Antibody Fv design against a MOSC domain-containing protein

An arginine stands out from a loop of this MOSC domain-containing protein, from an unclassified Candidatus Eisenbacteria bacterium, near a helix bearing an exposed aspartate. All structures and binding effects described here are inferred by computation, not observed.

Target sequence: MTPTVVALHLSSASRAPLRRVEQADALLDRGLEGDRHAKPGSRRSVLLMEQEVLGDLGLAAGDVREQVTVRGLDLGALAAGARLRVGGALLEVSEPCAPCARMDELRPGLRAAIAGRRGRFVRVVGAGRIAVGDGLVLQPPG

Starting Fv: VH: QVQLQESGPGLVKPSQTLSLTCTVSAYSISDIGIWNWIRQHPGKGLEWIGYIFGNGITFYNPSLKSRVTISRDTSKNQFSLKLSSVTAADTAVYYCAREYLRSPFGSWGQGTTLTVSS VL: DIQMTQSPSSLSASVGDRVTITCRASQNIYGYLAWYQQKPGKVPKPLIYSASTLQSGVPSRFSGSGSGTDFTLTISSLQPEDVATYFCHQGYRGIHTFGAGTKLELK

The two are predicted to dock like this:
């Protein structure tokens, strides 16, 4: 199965509805253009989330407020510092996303059920455009 | 292709505890997932009973909560329903089902009829 | 506790008719709505999820619409094999409730 971007979402404000988009510009060392998380130097500016995990927990793309929803990629298997080419952008895997109490607002018990599978932060190490349908390709070391 | 199969006694006397088991194949219940019990009363619609997450955490229909226990046995890849203090109103076809997406019941067992009769 | 009011409770229609079944939720369910078809002696079969997304393998004559509290299942041209009972279902915040059902028969 080829790893694929299946949805993109941008946030303009905390707790505001996310905006689904078909493409987004990844900005070097910031995040996705137009997203409130796009801040210089942040290791938490872009959140990737597996569509398969969302589905198995009764959720849809964007429900956990992720920026990039992916299919066919085990985010938990990626080492910190691993690099992914995603469309025209180069992303570097950083830390796991820890679930917070807001998960239980979506569905009671979700915080515990999603632990360790709540997605993975990346940072932009090569600028470029990401679009729905783009592949994600793990880069060789070096 | 997740497959679910209910098993149980078919007949239970009033005031007893009914016990049903759902055997799951082609998917591990200890992975992430939400495993449900649903029943259908004669001549009536469907009623959700409760679910168990793959990690063992349970949630129940508030109307049944005081009488319901859902549990799992990961070594047998099974999850189970116990409903205490049964009456004739608990006579129904009982289904187990896997929840997926916002339209949760895409995979169902075939159902097992449970009759409460003295 | 979210109540689902489904109407009509029964309905007769001819082959080729446009059929409409409605469900009303007692509060906003944010698109956590599904439709099921159940034939006698069979398990419920999913038709539509997320209010309007057609389940794989379901004929295109079935469609769902609506948002918030008011939802509609439409069969654009009734076929003999569509004789069944239809249920709506909401799953907002992991608490599930079903409509009482609509029994659809041929005239």
């Amino acid at each position: 199965m080829t790893p694929t971007v299946v949805a993109l979402h941008l946030s303009s404000a905390s707790r505001a509805p996310l905006r689904r988009v078909e493409q987004a510009d990844a900005l070097l060392d910031r995040g996705l253009e137009g997203d409130r998380h796009a801040k210089p130097g942040s290791r938490r500016s872009v959140l990737l989330m597996e569509q398969e995990v969302l589905g198995d927990l009764g959720l849809a793309a964007g429900d956990v407020r992720e920026q990039v929803t992916v299919r066919g990629l085990d985010l938990g298997a990626l080492a910190a510092g691993a690099r992914l080419r995603v469309g025209g952008a180069l992303l570097e895997v950083s830390e796991p996303c820890a679930p917070c109490a807001r998960m239980d607002e979506l569905r009671p018990g979700l915080r515990a059920a999603i632990a360790g599978r709540r997605g993975r932060f990346v940072r932009v190490v090569g600028a470029g455009r990401i679009a729905v349908g783009d592949g994600l390709v793990l880069q060789p070391p070096g | 292709q997740v497959q679910l199969q209910e098993s149980g006694p078919g007949l239970v006397k009033p005031s007893q505890t009914l016990s049903l088991t759902c055997t799951v194949s082609a998917y591990s219940i200890s992975d992430i997932g939400i495993w449900n019990w649903i029943r259908q009363h004669p001549g009536k619609g469907l009623e959700w009973i409760g679910y168990i997450f793959g990690n063992g955490i349970t949630f129940y229909n508030p109307s049944l909560k005081s009488r319901v226990t859902i549990s799992r046995d990961t070594s047998k890849n099974q999850f189970s329903l116990k409903l205490s203090s049964v009456t004739a109103a608990d006579t129904a076809v009982y289904y187990c089902a896997r929840e997926y997406l916002r339209s949760p019941f895409g995979s169902w067992g075939q159902g097992t009829t449970l009759t409460v009769s003295s | 506790d979210i109540q689902m009011t489904q109407s009509p409770s029964s309905l007769s229609a001819s082959v080729g008719d446009r059929v409409t079944i409605t469900c009303r939720a007692s509060q906003n369910i944010y698109g956590y709505l599904a439709w099921y078809q159940q034939k006698p002696g069979k398990v419920p079969k999913p038709l539509i999820y997320s209010a309007s997304t057609l389940q794989s393998g379901v004929p295109s004559r079935f469609s769902g619409s609506g948002s918030g509290t008011d939802f509609t299942l439409t069969i654009s041209s009734l076929q003999p094999e569509d004789v069944a009972t239809y249920f709506c279902h909401q799953g907002y915040r992991g608490i599930h409730t079903f409509g009482a059902g609509t029994k659809l028969e041929l005239k």

Numbering runs sequentially along each chain. Binder residues are marked VH or VL, and unmarked residues, such as that arginine (R107) and aspartate (D56), are the target's. Each round modifies the current lead, initially the starting Fv.

Round 1. VH Y27->R replaces a CDR-H1 tyrosine that hydrogen-bonds to D56. The variant is predicted to bind better and becomes the current lead. The arginine forms a salt bridge with D56, so the gain probably comes from giving this carboxylate a charged partner in place of a neutral one.

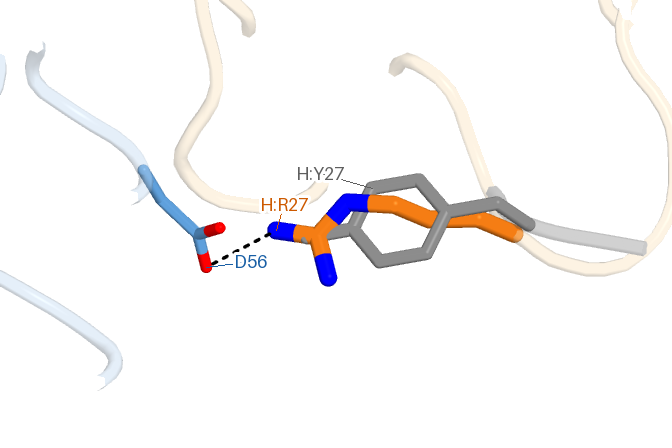
VH Y27->R beside target D56, with the old side chain gray, the new one orange and target residues blue. These views use one predicted model apiece and draw its polar contacts as dashes; only those that persist from model to model count as bonds in the text.

Round 2. In VH N55->Y + VH Y100->D + VL G94->R, the asparagine grazes A112 and A113, the CDR-H3 tyrosine rests against G55 and D56, and the glycine just reaches R107. The combination ranks far worse and is dropped. No reliable pose emerges. An aspartate near D56 and an arginine near R107 could each be repelled, but their effects cannot be separated.

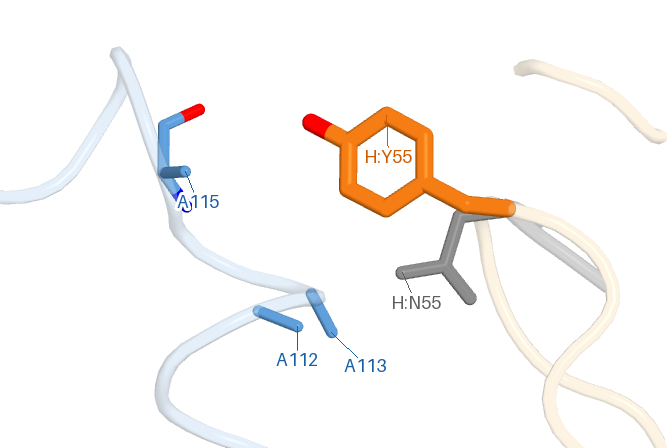
VH N55->Y laid onto the earlier pose, with target A112, A113 and A115.

Round 3. VH G33->E + VH Y51->T + VH F53->L changes a glycine at the edge of D56 and two CDR-H2 aromatics. VH Y51 hydrogen-bonds to R107 and lies against it, while VH F53 covers L57, G109 and A113. This set scores far below the current lead, which stays. The binding mode is uncertain; lost aromatic packing and an acid near D56 are both plausible causes.

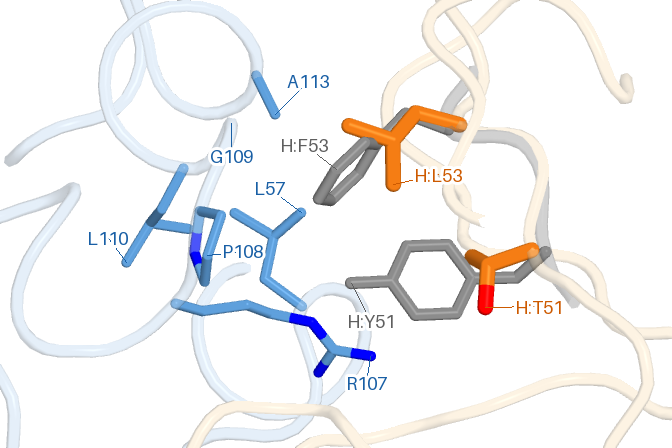
VH F53->L + VH Y51->T on the earlier pose, with target L57, R107 to L110 and A113.

Round 4. VH R27->Y + VH Y100->Q + VL G94->R alters the new salt-bridge partner of D56, the tyrosine over G55 and D56, and the glycine near R107. Predicted binding is far worse, so none is kept. Again the Fv cannot be placed with confidence. Undoing round 1 probably costs something, and VL G94->R, shared with round 2, is suspect but never tested alone.

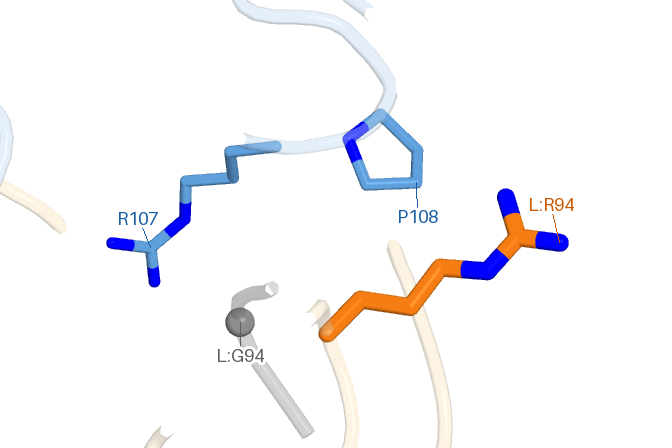
VL G94->R on the earlier pose, near target R107 and P108.

Round 5. VH Y100->R + VH L101->Y + VL I29->V changes the tyrosine over G55 and D56, a leucine whose backbone hydrogen-bonds to that of G55, and a CDR-L1 residue without steady target contact. Together they are predicted to stabilize the complex, and all three carry forward. VH R100 forms a salt bridge with D56, and VH Y101 keeps the backbone bond while lying against G55, though VH F59 loses touch with G109. More positive charge at D56 is a likely contributor, but the credit belongs to the set.

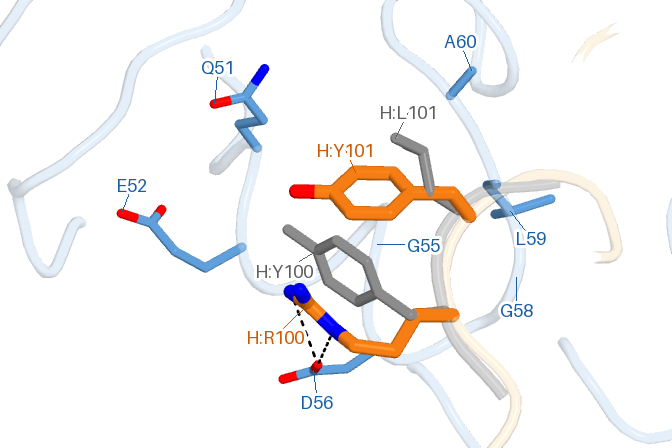
VH L101->Y + VH Y100->R, with target Q51, E52, G55, D56 and G58 to A60.

Round 6. VH Y101->F removes the hydroxyl from the residue that contacts G55 through packing and a backbone bond. The variant ranks about level, and the tyrosine stays. Phenylalanine preserves both interactions and reaches Q51, while VH R102 picks up L59. The hydroxyl appears dispensable.

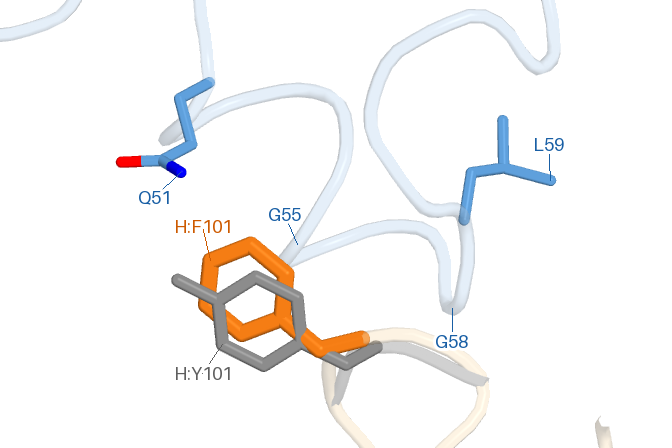
VH Y101->F, with target Q51, G55, G58 and L59.

Round 7. VH I32->V + VH P104->V + VL I95->R shortens a CDR-H1 side chain nestled against D56, L57 and R117, and changes two residues lacking steady target contact. The result scores above the current lead and replaces it. VH V32 keeps the same partners, and the other two still make no lasting contact. Elsewhere, VH F59 regains G109, VH Y101 meets Q51 and VH R102 forms a backbone bond with L59, while VH I34 leaves R107. The loops may settle more favorably, but the contacts single out no substitution.

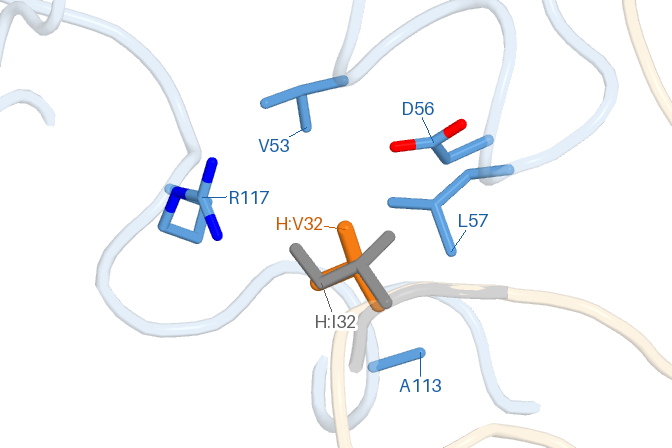
VH I32->V, with target V53, D56, L57, A113 and R117.

Round 8. VH I34->R + VH E99->S + VH R102->L replaces an isoleucine touching L57 and the salt-bridge partners of R107 and D63. VH R102 also lies on A60 and bonds backbone to backbone with G58 and L59. The variant is predicted to bind far worse and is discarded. It has no dependable pose, plausibly because it removes complementary charges and puts an arginine against hydrophobic L57.

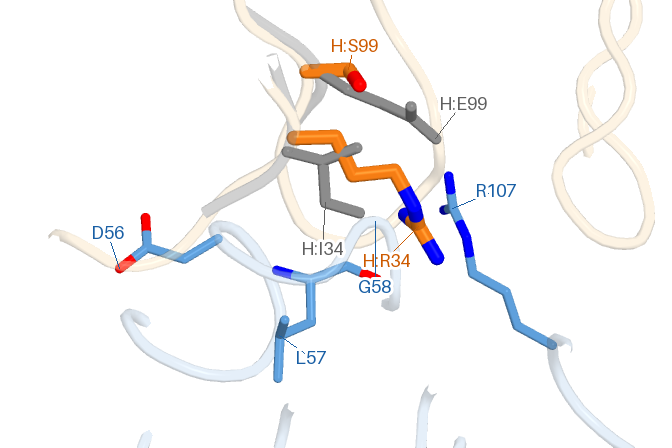
VH I34->R + VH E99->S on the earlier pose, with target D56, L57, G58 and R107.

Round 9. VH F53->D + VH R100->K + VL R93->Y changes the ring over L57, G109 and A113, an arginine paired with D56, and a CDR-L3 arginine that contacts P108 and hydrogen-bonds to the E105 backbone. Ranking far worse, the set is not adopted. Its pose is unresolved. Lysine retains the charge, so an aspartate on a nonpolar patch or the loss of VL R93 seems the likelier cause.

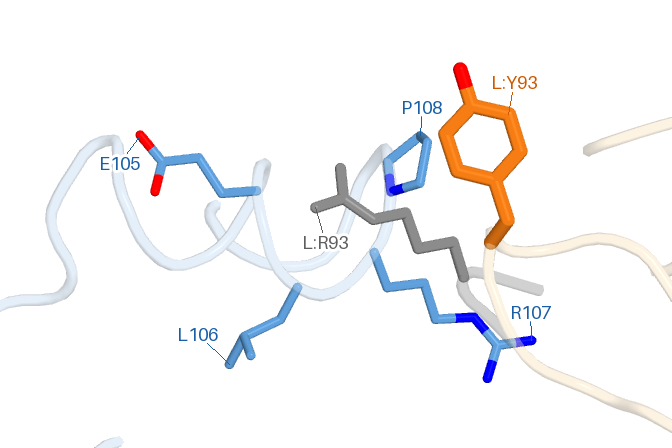
VL R93->Y on the earlier pose, with target E105 to P108.

Round 10. In VH N55->W + VH R98->H + VH Y101->N, the outgoing residues respectively skim A112 and A113, form a salt bridge with D56, and lie against Q51 and G55. The substitutions are predicted to destabilize the complex greatly, and the current lead stands. Tryptophan contacts A113 and asparagine makes a backbone bond with G55, but histidine hardly reaches D56. Losing that salt bridge to a shorter, mostly neutral side chain may explain much of the drop.

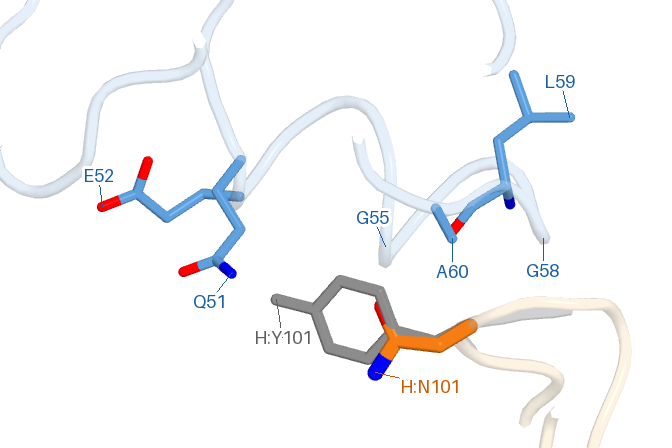
VH Y101->N, with target Q51, E52, G55 and G58 to A60.

Round 11. VH V32->F enlarges the side chain set against D56, L57 and R117. It scores below the current lead, so valine remains. The ring keeps L57 and R117 and adds A113 and I114, and VH I34 returns to R107, but this position no longer touches D56. The spot seems to suit a compact aliphatic group better than a wider-reaching ring.

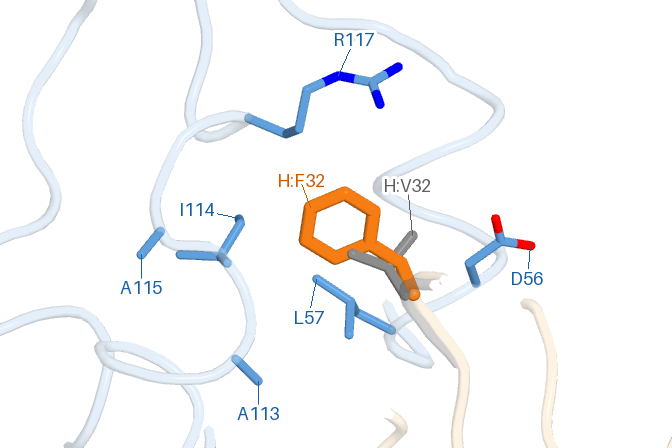
VH V32->F, with target D56, L57, A113 to A115 and R117.

Round 12. VH D31->S + VH R100->S + VL G94->Y replaces the salt-bridge partners of R117 and D56 and the glycine bordering R107. This variant ranks far worse and is set aside. Neither serine keeps its predecessor's bridge, and VH R102 loses its bridge to D63. VL Y94 and VH F53 now lie against R107, while VH Y51 stops doing so and VH V32 leaves D56. The new packing apparently cannot replace the lost charge pairs.

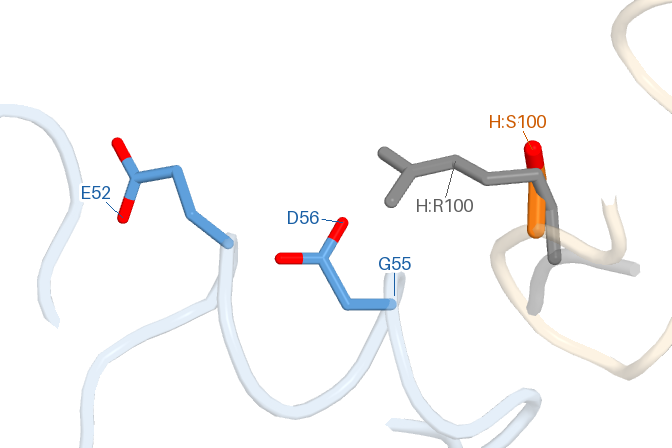
VH R100->S, with target E52, G55 and D56.

Round 13. VH E99->G removes the CDR-H3 glutamate that forms a salt bridge with R107. The Fv is predicted to bind far worse, and the glutamate is retained. Glycine makes no steady contact and the pose shifts: VH R27 and VH V32 lose D56, and VH I34 loses L57, despite new contacts with G55, A60 and G109. The glutamate probably anchors the wider interface, although glycine may also loosen the loop.

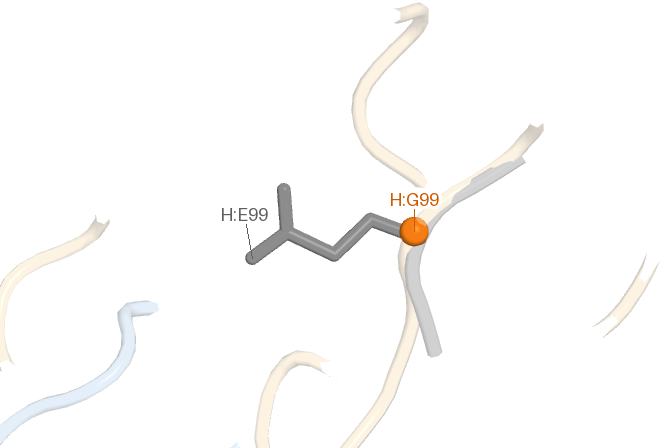
VH E99->G, with the old binder laid onto the new pose and no target residue close enough to draw.

Round 14. VH Y51->D exchanges the tyrosine that hydrogen-bonds to and lies against R107 for an acid. Predicted binding is essentially unchanged, as is the current lead. The aspartate forms a salt bridge with R107, and VH F53 trades G109 for R107. The charge pair seems to compensate for the ring and its hydrogen bond.

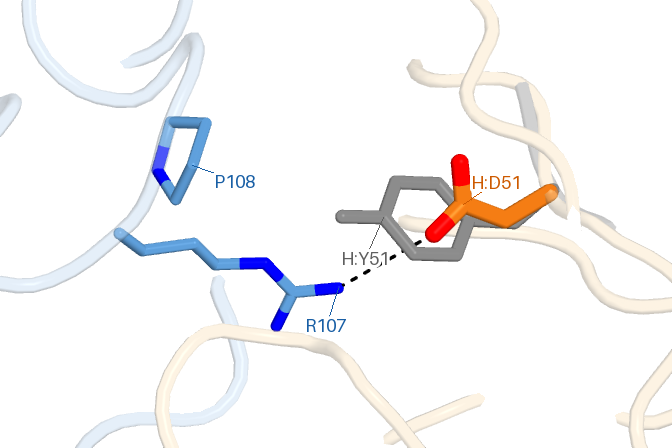
VH Y51->D, with target R107 and P108.

Round 15. VH R27->Y + VH V32->I + VH Y101->E alters a salt-bridge partner of D56, the valine against D56, L57 and R117, and the ring on Q51 and G55. The variant scores about even with the current lead and does not displace it. VH Y27 hydrogen-bonds to D56, VH I32 touches V53 instead of R117, and VH E101 contacts G55 and bonds to its backbone. VH R102 loses its backbone bond to L59. Perhaps VH R27 matters less once VH R100 also pairs with D56, or the substitutions offset one another.

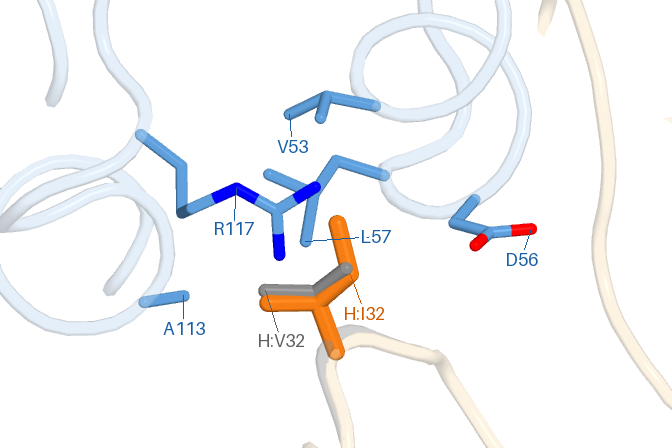
VH V32->I, with target V53, D56, L57, A113 and R117.

The best design is the one from round 7, which ranks far better than the start and has a confidently predicted interface. It carries VH Y27->R + VH I32->V + VH Y100->R + VH L101->Y + VH P104->V + VL I29->V + VL I95->R.

Final Fv: VH: QVQLQESGPGLVKPSQTLSLTCTVSARSISDVGIWNWIRQHPGKGLEWIGYIFGNGITFYNPSLKSRVTISRDTSKNQFSLKLSSVTAADTAVYYCARERYRSVFGSWGQGTTLTVSS VL: DIQMTQSPSSLSASVGDRVTITCRASQNVYGYLAWYQQKPGKVPKPLIYSASTLQSGVPSRFSGSGSGTDFTLTISSLQPEDVATYFCHQGYRGRHTFGAGTKLELK

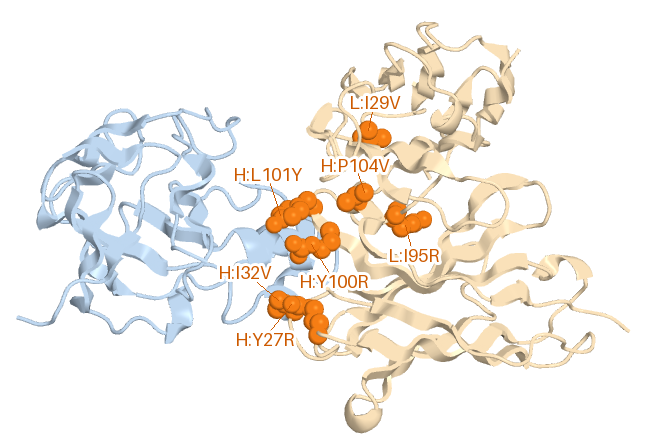
The final complex, with the target pale blue, the binder pale orange and side chains that differ from the start as orange spheres.

The predictions favor charge complementarity around D56 and R107. Arginines at VH 27, 98 and 100 surround D56, though VH 27 can be tyrosine in some combinations. R107 wants the glutamate at VH 99, supported by tyrosine or aspartate at VH 51. VH D31 pairs with R117, and VH R102 pairs with D63 while following the G58 and L59 backbone. VL R93 holds the E105 backbone and P108, although these flanking contacts are never tested singly.

For packing, the predictions favor valine or isoleucine at VH 32 and keep VH I34, VH F53 and VH F59 over the surface formed by L57, P108, G109 and A113. VH 101 is more permissive, accepting tyrosine, phenylalanine or, in one combination, glutamate. Avoid a bulky ring at VH 32 and removal of the acid at VH 99. On the weaker evidence of combined substitutions, also avoid shrinking VH F53, enlarging VH N55 or VL G94, and stripping positive charge from VH 98, 100 or 102.